The target is the bacterial tRNA threonylcarbamoyladenosine biosynthesis protein TsaE.

Target sequence: MGIVSFATTPVLLARFFHVLCRIHNVRKTVEFFCNSPEETEAIARAIAGILRSGDVVSLEGELGSGKTFFTRAVAKALGYAERVTSPTFVLEKRYPLPDNSRGLTLIAHYDLYRLDSYAELADIGFEDLPEGAVALVEWGDRFLTELPPEVIRVIFTITDATSRRVRIECDEERARELTKQQAPGVGVTPER

Starting minibinder sequence: SQEEDYDRMYDLALEVPEAFRAGDQRAFIRAAKALLRTPSFRRMYQRMGLHAEMMAYLDELERQ

The two are predicted to dock like this:
Amino acid sequence: MGIVSFATTPVLLARFFHVLCRIHNVRKTVEFFCNSPEETEAIARAIAGILRSGDVVSLEGELGSGKTFFTRAVAKALGYAERVTSPTFVLEKRYPLPDNSRGLTLIAHYDLYRLDSYAELADIGFEDLPEGAVALVEWGDRFLTELPPEVIRVIFTITDATSRRVRIECDEERARELTKQQAPGVGVTPER
Amino acid sequence: SQEEDYDRMYDLALEVPEAFRAGDQRAFIRAAKALLRTPSFRRMYQRMGLHAEMMAYLDELERQ
Repeated sequence: MGIVSFATTPVLLARFFHVLCRIHNVRKTVEFFCNSPEETEAIARAIAGILRSGDVVSLEGELGSGKTFFTRAVAKALGYAERVTSPTFVLEKRYPLPDNSRGLTLIAHYDLYRLDSYAELADIGFEDLPEGAVALVEWGDRFLTELPPEVIRVIFTITDATSRRVRIECDEERARELTKQQAPGVGVTPER
Repeated sequence: SQEEDYDRMYDLALEVPEAFRAGDQRAFIRAAKALLRTPSFRRMYQRMGLHAEMMAYLDELERQ
């Protein structure tokens, strides 16, 4: 038995299992087969519609797969009307959002392509983003184990010059909402 | 790889409550310690100020 100013053994275990419930909620993979940039943009609008304060989205895929295009589309869907470009050399750019009913105030846009260590990301305040912020992290898979366990993963595969497979890994509730919000003609393949 | 480590964290997060519910204390301790050692869970739990306390609890439980 240790002296802990805020927790006893029953509270300690309850908090532990509460966190585990959030993490081990059934993870789903939803796949979208996009035959044009417009179809990829529709997926970005669907993602924008399900984002909550504190969310981290990892954007993964080879160079030229559409990560920055997707980021721009999400930002646009959330009401950001200005230029969006990859912050490859500066690591981070922040896009203030207009008033909205969902309490989202800011997009923090990251590009981890050139990052040497996670400490560099933490040093610029990644772990201390203000309330209402959502993080969109290009090349997030470079440091996947350092990202929050609830990270929403968006994985792009180039299938043709203008075609992409977009794979989204997230919790079951969000996966269900994504399948209800996208345009007709986009395939969905849930993972067990 | 980082992908494999991430998947391992999620597998352990399922295993821990199953072992606890089954009353398998040895399996619970092993899985819980393994989970707490994964980088993503460790960093999160350390930021919450709960990591050291949980590890100490599991160490004590193991000595019994």

All structures and effects on binding described here are computed predictions, not laboratory measurements.

Problem: Phe28, in binder helix 2, only grazes the target's Leu13, Phe16 and Phe17. What does F28P do?

Solution: Computed binding goes down sharply, and the starting design remains the reference, the best so far. The variant cannot be placed reliably on the target. Since the old contacts are light, the likely cause is proline disrupting the helix.

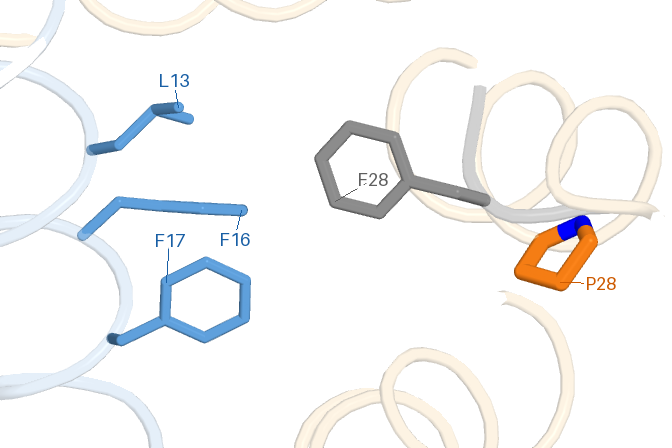
F28P overlaid on the reference pose, with the old side chain in gray, the new one in orange and target residues Leu13, Phe16 and Phe17 in blue. Here and below, any dashes link polar atoms that lie close in one sampled model; a bond that most other predictions lack is treated as absent in the text.

Problem: Binder Ala13 in helix 1 touches target Ile23 and His24, while binder Met54 in helix 4 meets target Leu12 and Phe16. How does A13I/M54K fare?

Solution: It comes out far behind in the prediction, with no dependable pose. Placing lysine's charge against nonpolar residues is a plausible cost, though isoleucine may also crowd its site.

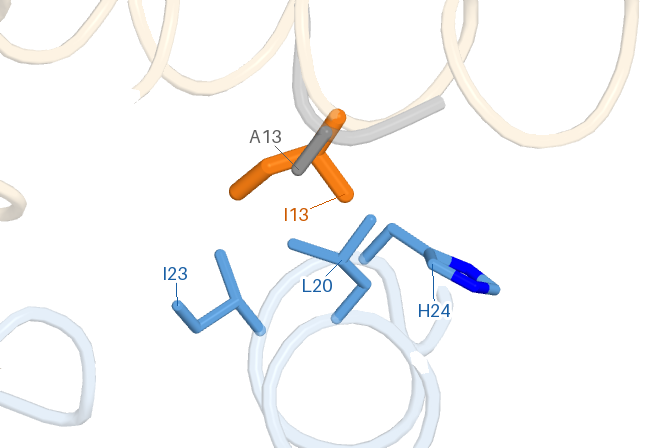
A13I overlaid on the reference pose, beside target Leu20, Ile23 and His24.

Problem: In binder helix 3, Arg43 rests on target Tyr118 and forms salt bridges with Glu127 and Glu146. Binder Arg47 touches the same Glu127 and hydrogen-bonds to its backbone. What follows from R43L/R47Q?

Solution: The variant is expected to be a weaker binder, and its placement is uncertain. Removing positive charge opposite an acidic patch probably hurts, but neither substitution can be singled out here.

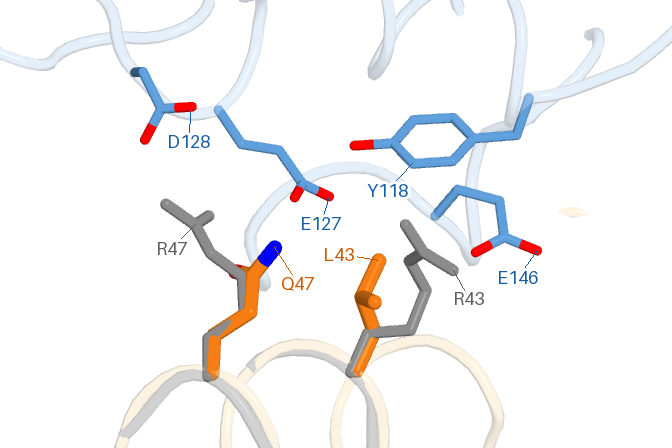
R43L/R47Q on the reference pose, with target Tyr118, Glu127, Asp128 and Glu146.

Problem: Glu53, in binder helix 4, lies against target Val4 and Leu12. What happens with E53W?

Solution: Computed binding goes down a long way, and no clear pose emerges. Tryptophan may be too bulky for this spot, despite the nonpolar neighbors.

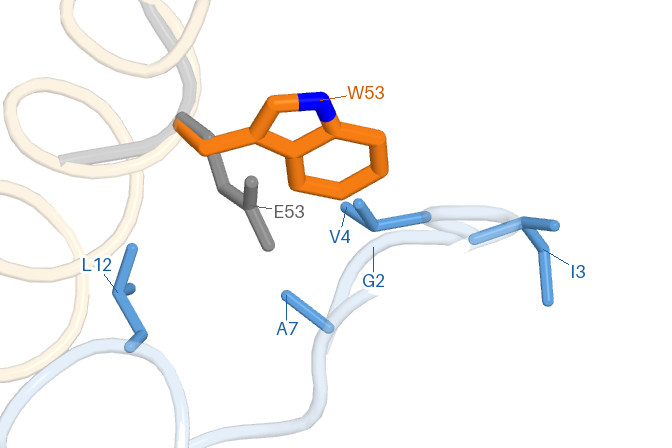
E53W on the reference pose, near target Val4, Ala7 and Leu12.

Problem: Phe20, in binder helix 1, contacts target Phe17. How does F20M compare with the reference?

Solution: It comes out behind in the prediction, without a trustworthy pose. Flexible methionine is still hydrophobic, but may be a poor replacement for contact between aromatic rings.

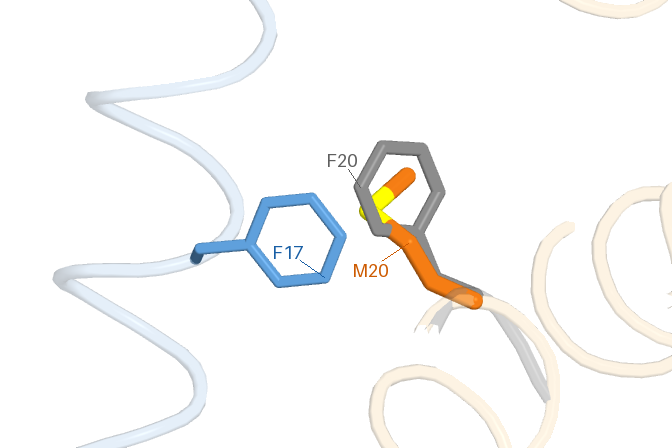
F20M on the reference pose, next to target Phe17.

Problem: Binder Pro17 meets target Phe17, binder Arg47 meets target Glu127, and binder Tyr57 covers target Thr9, Leu12 and Leu13. What does P17Q/R47K/Y57W do across helices 1, 3 and 4?

Solution: A weaker binder is expected. The new contacts are uncertain, so added polarity at 17, shorter reach at 47 and extra bulk at 57 all remain possible causes.

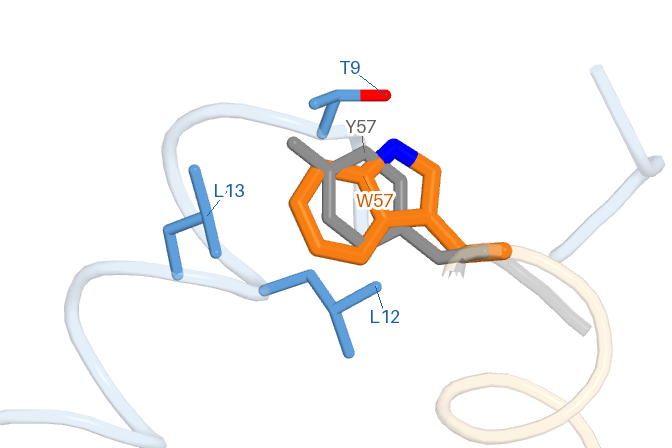
Y57W on the reference pose, with target Thr9, Leu12 and Leu13.

Problem: Tyr10, in binder helix 1, touches target Ile23 and Arg27 and hydrogen-bonds to the backbone of target Pro149. Met44, in binder helix 3, contacts target Val19 and Pro149. What is the effect of Y10Q/M44F?

Solution: Computed binding goes down, leaving no reliable pose. Glutamine may offer too little nonpolar surface, or rigid phenylalanine may fit badly where methionine can bend.

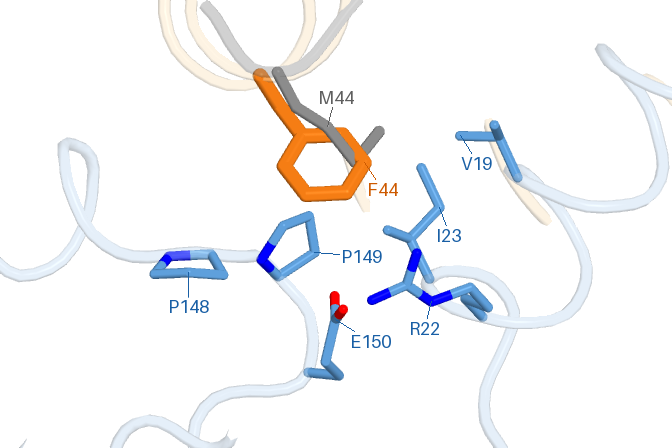
M44F among target Val19, Arg22, Ile23 and Pro149.

Problem: Pro39, at the start of binder helix 3, leans on target Thr145. Where does P39N land?

Solution: It comes out about level in the prediction, and the reference stays. Asn39 only brushes Thr145, and binder Ser40 loses its hydrogen bond to the backbone of target Leu147. New links from binder Asp7 to target Arg27 and from binder Arg43 to Thr145 may compensate.

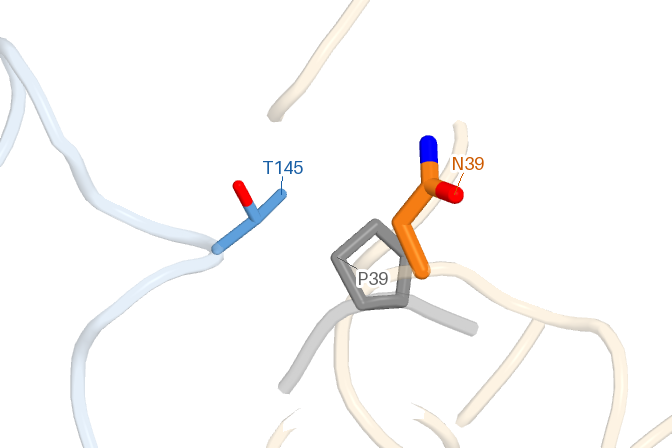
P39N beside target Thr145.

Problem: Binder Tyr10 still contacts target Ile23, Arg27 and the Pro149 backbone. What does Y10L do?

Solution: Computed binding goes up greatly, and this variant becomes the reference. Leu10 keeps only the Arg27 contact, while binder Ser40 gains contact with target Glu146 and binder Arg43 hydrogen-bonds to that residue's backbone. A smaller nonpolar side chain may let the binder settle better, outweighing the lost hydrogen bond.

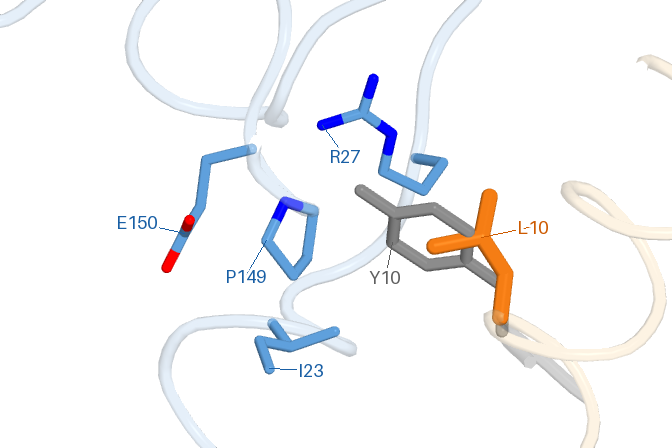
Y10L with target Ile23, Arg27, Pro149 and Glu150.

Problem: Binder Arg43 now touches target Tyr118, pairs with target Glu127 and Glu146, and bonds to the latter's backbone. How does R43S fare?

Solution: It is expected to be a much weaker binder. Ser43 makes only a hydrogen bond to Glu146. The salt bridges and the Tyr118 contact vanish, suggesting that this acidic patch needs arginine's length and charge.

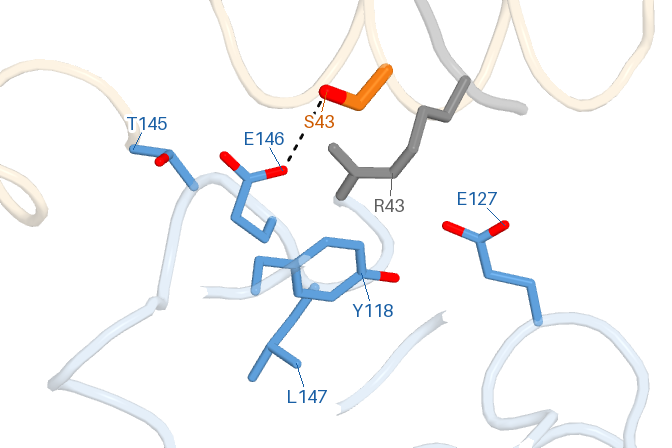
R43S with target Tyr118, Glu127 and Glu146.

Problem: Tyr6, in binder helix 1, touches target Leu144 and Val151 and hydrogen-bonds to the Pro149 backbone. Binder Ala13 meets target Ile23 and His24, and binder Met54 meets target Leu12 and Phe16. What comes of Y6R/A13V/M54F?

Solution: The variant comes out ahead in the prediction and becomes the reference. Arg6 keeps the backbone bond and the Leu144 contact, although it sits near the positive target Arg153. Val13 adds target Leu20 to its contacts, and Phe54 adds target Leu13. Fuller hydrophobic packing may explain the gain, but no single substitution can claim it.

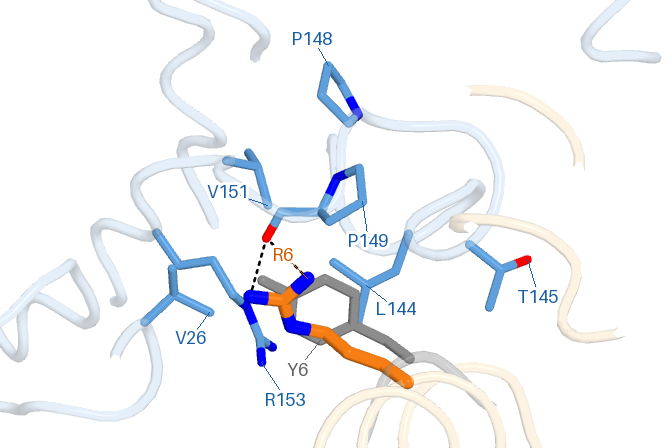
Y6R with target Leu144, Pro149, Val151 and Arg153.

Problem: Val16, in binder helix 1, touches target Phe16 and Leu20. In helix 3, binder Phe41 touches those residues plus target Val19 and Ile23, and binder Met44 meets target Val19 and Pro149. What does V16I/F41W/M44F do?

Solution: Computed binding goes down steeply, and the pose becomes uncertain. Every substitution adds bulk, so together they probably overfill the middle of the interface.

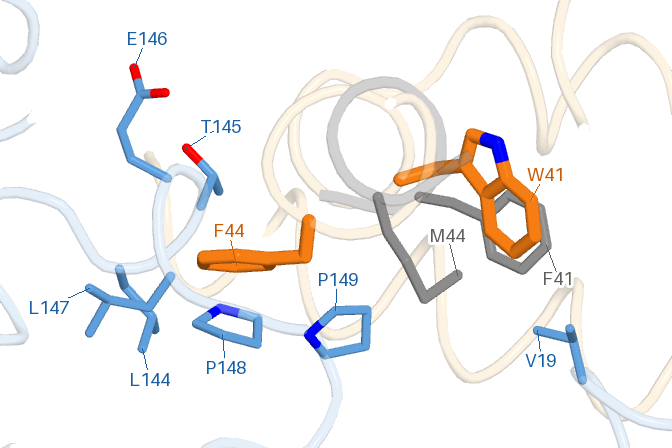
F41W/M44F on the reference pose, with target Val19 and Leu144 through Pro149.

Problem: Binder Arg6 touches target Leu144, bonds to the Pro149 backbone and lies near the like charge of target Arg153. How does R6I compare?

Solution: It comes out far behind in the prediction. Ile6 contacts target Leu144 and Thr145, but the backbone bond disappears, as does a salt bridge between binder Asp11 and target Arg27. Tyrosine and arginine can both donate that hydrogen bond, which may matter more than relieving charge repulsion.

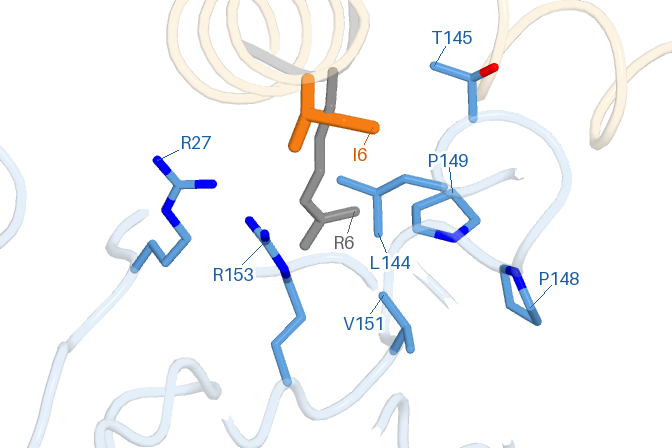
R6I with target Leu144, Thr145, Pro149 and Arg153.

Problem: Binder Phe41 sits against target Phe16, Val19, Leu20 and Ile23, while Ala52 in binder helix 4 has no lasting target contact. What happens with F41L/A52D?

Solution: This variant is expected to be a stronger binder and takes over as the reference. Leu41 touches target Ile23 and Pro149, and Asp52 still has no regular partner. Binder Leu35 and Thr38 gain contacts with target Leu20 and Thr145, respectively. Leucine may let its neighbors approach more closely, though an indirect contribution from Asp52 cannot be excluded.

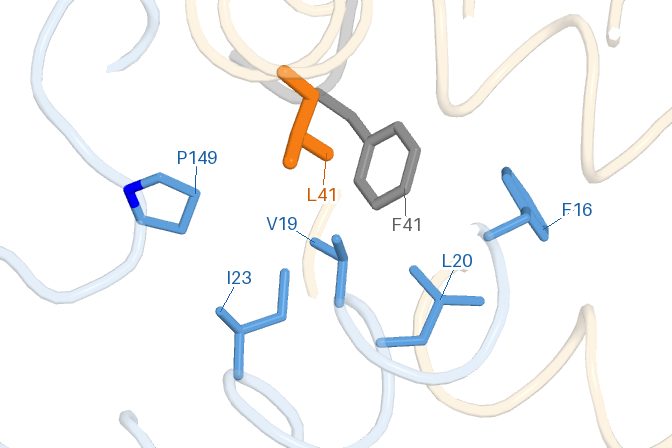
F41L with target Phe16, Val19, Leu20, Ile23 and Pro149.

Problem: Binder Met9 in helix 1 and Met44 in helix 3 both rest on target Pro149. What is the effect of M9E/M44A?

Solution: A far weaker binder is expected. Glu9 hardly reaches Pro149, and Ala44 has no persistent target contact. Together they probably strip useful nonpolar cover from the proline ring.

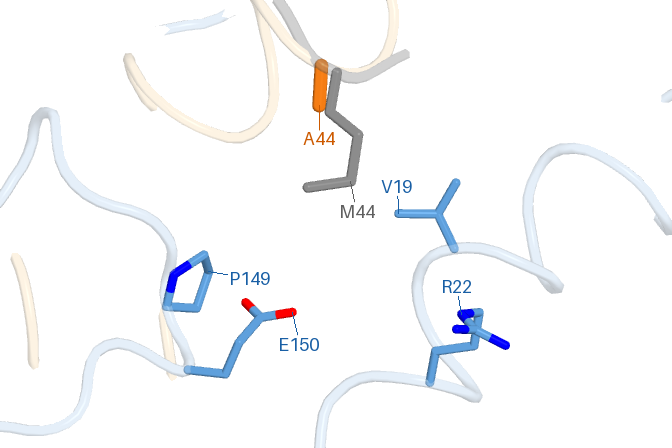
M44A with target Val19, Arg22, Pro149 and Glu150.

Problem: Binder Phe54 contacts target Leu12 and Phe16 in the current reference. Where does F54W land?

Solution: Computed binding goes down sharply. Trp54 keeps those contacts, adds target Leu13 and hydrogen-bonds to the Leu12 backbone, so its own contacts do not explain the drop. The larger ring may shift the binder: its Arg47 loses a salt bridge to target Glu127, and its Thr38 and Tyr57 lose touch with target Thr145 and Thr9.

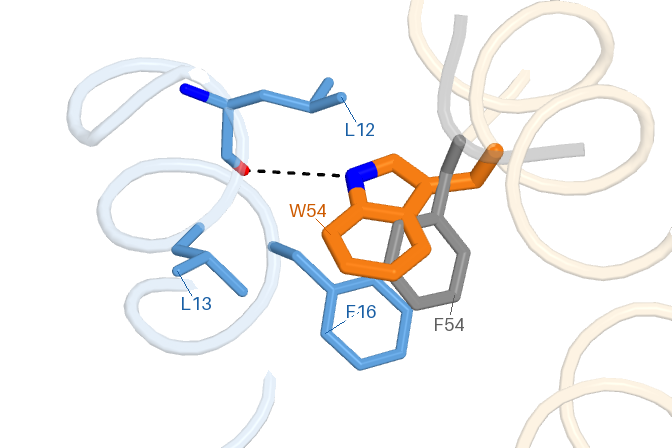
F54W with target Leu12, Leu13 and Phe16.

Problem: Leu50, in binder helix 4, lies against target Arg15. What does L50G do?

Solution: It comes out behind in the prediction. Gly50 makes only glancing contact with Arg15. Losing the side chain likely costs packing, and glycine may also loosen the helix.

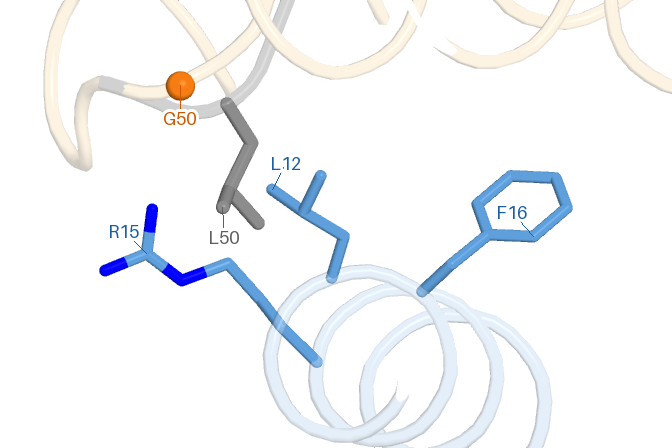
L50G with target Leu12, Arg15 and Phe16.

The best design overall carries Y6R/Y10L/A13V/F41L/A52D/M54F. It has a confidently predicted interface and is expected to be a much stronger binder than the starting design.

Final sequence: SQEEDRDRMLDLVLEVPEAFRAGDQRAFIRAAKALLRTPSLRRMYQRMGLHDEFMAYLDELERQ

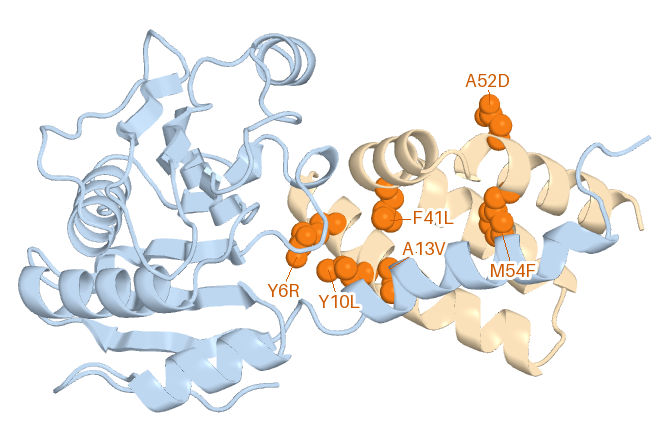
The final complex, with the target in pale blue, the binder in pale orange and the side chains that differ from the start as orange spheres.

Against TsaE, the predictions favor a hydrophobic face of carefully sized side chains covering the target helix from Leu12 to Ile23 and the nearby loops, including Pro149. On the binder, leucine at 10 is the clearest single gain. Val13, Leu41 and Phe54 also belong to the favored face, although each arrives with other substitutions. Phe20 and Leu50 are worth keeping, as is the pair Met9 and Met44.

Around that face, the predictions favor long polar side chains. Binder Arg43, probably helped by Arg47, serves the target's acidic patch of Glu127, Asp128 and Glu146, and binder position 6 appears to need a hydrogen-bond donor that reaches the backbone of target Pro149. The changes to avoid on the binder are tryptophan at 53 or 54, enlarging 16, 41 and 44 together, proline at 28, glycine at 50, removing the charge at 43 and, less certainly, introducing charge at 9 or 54.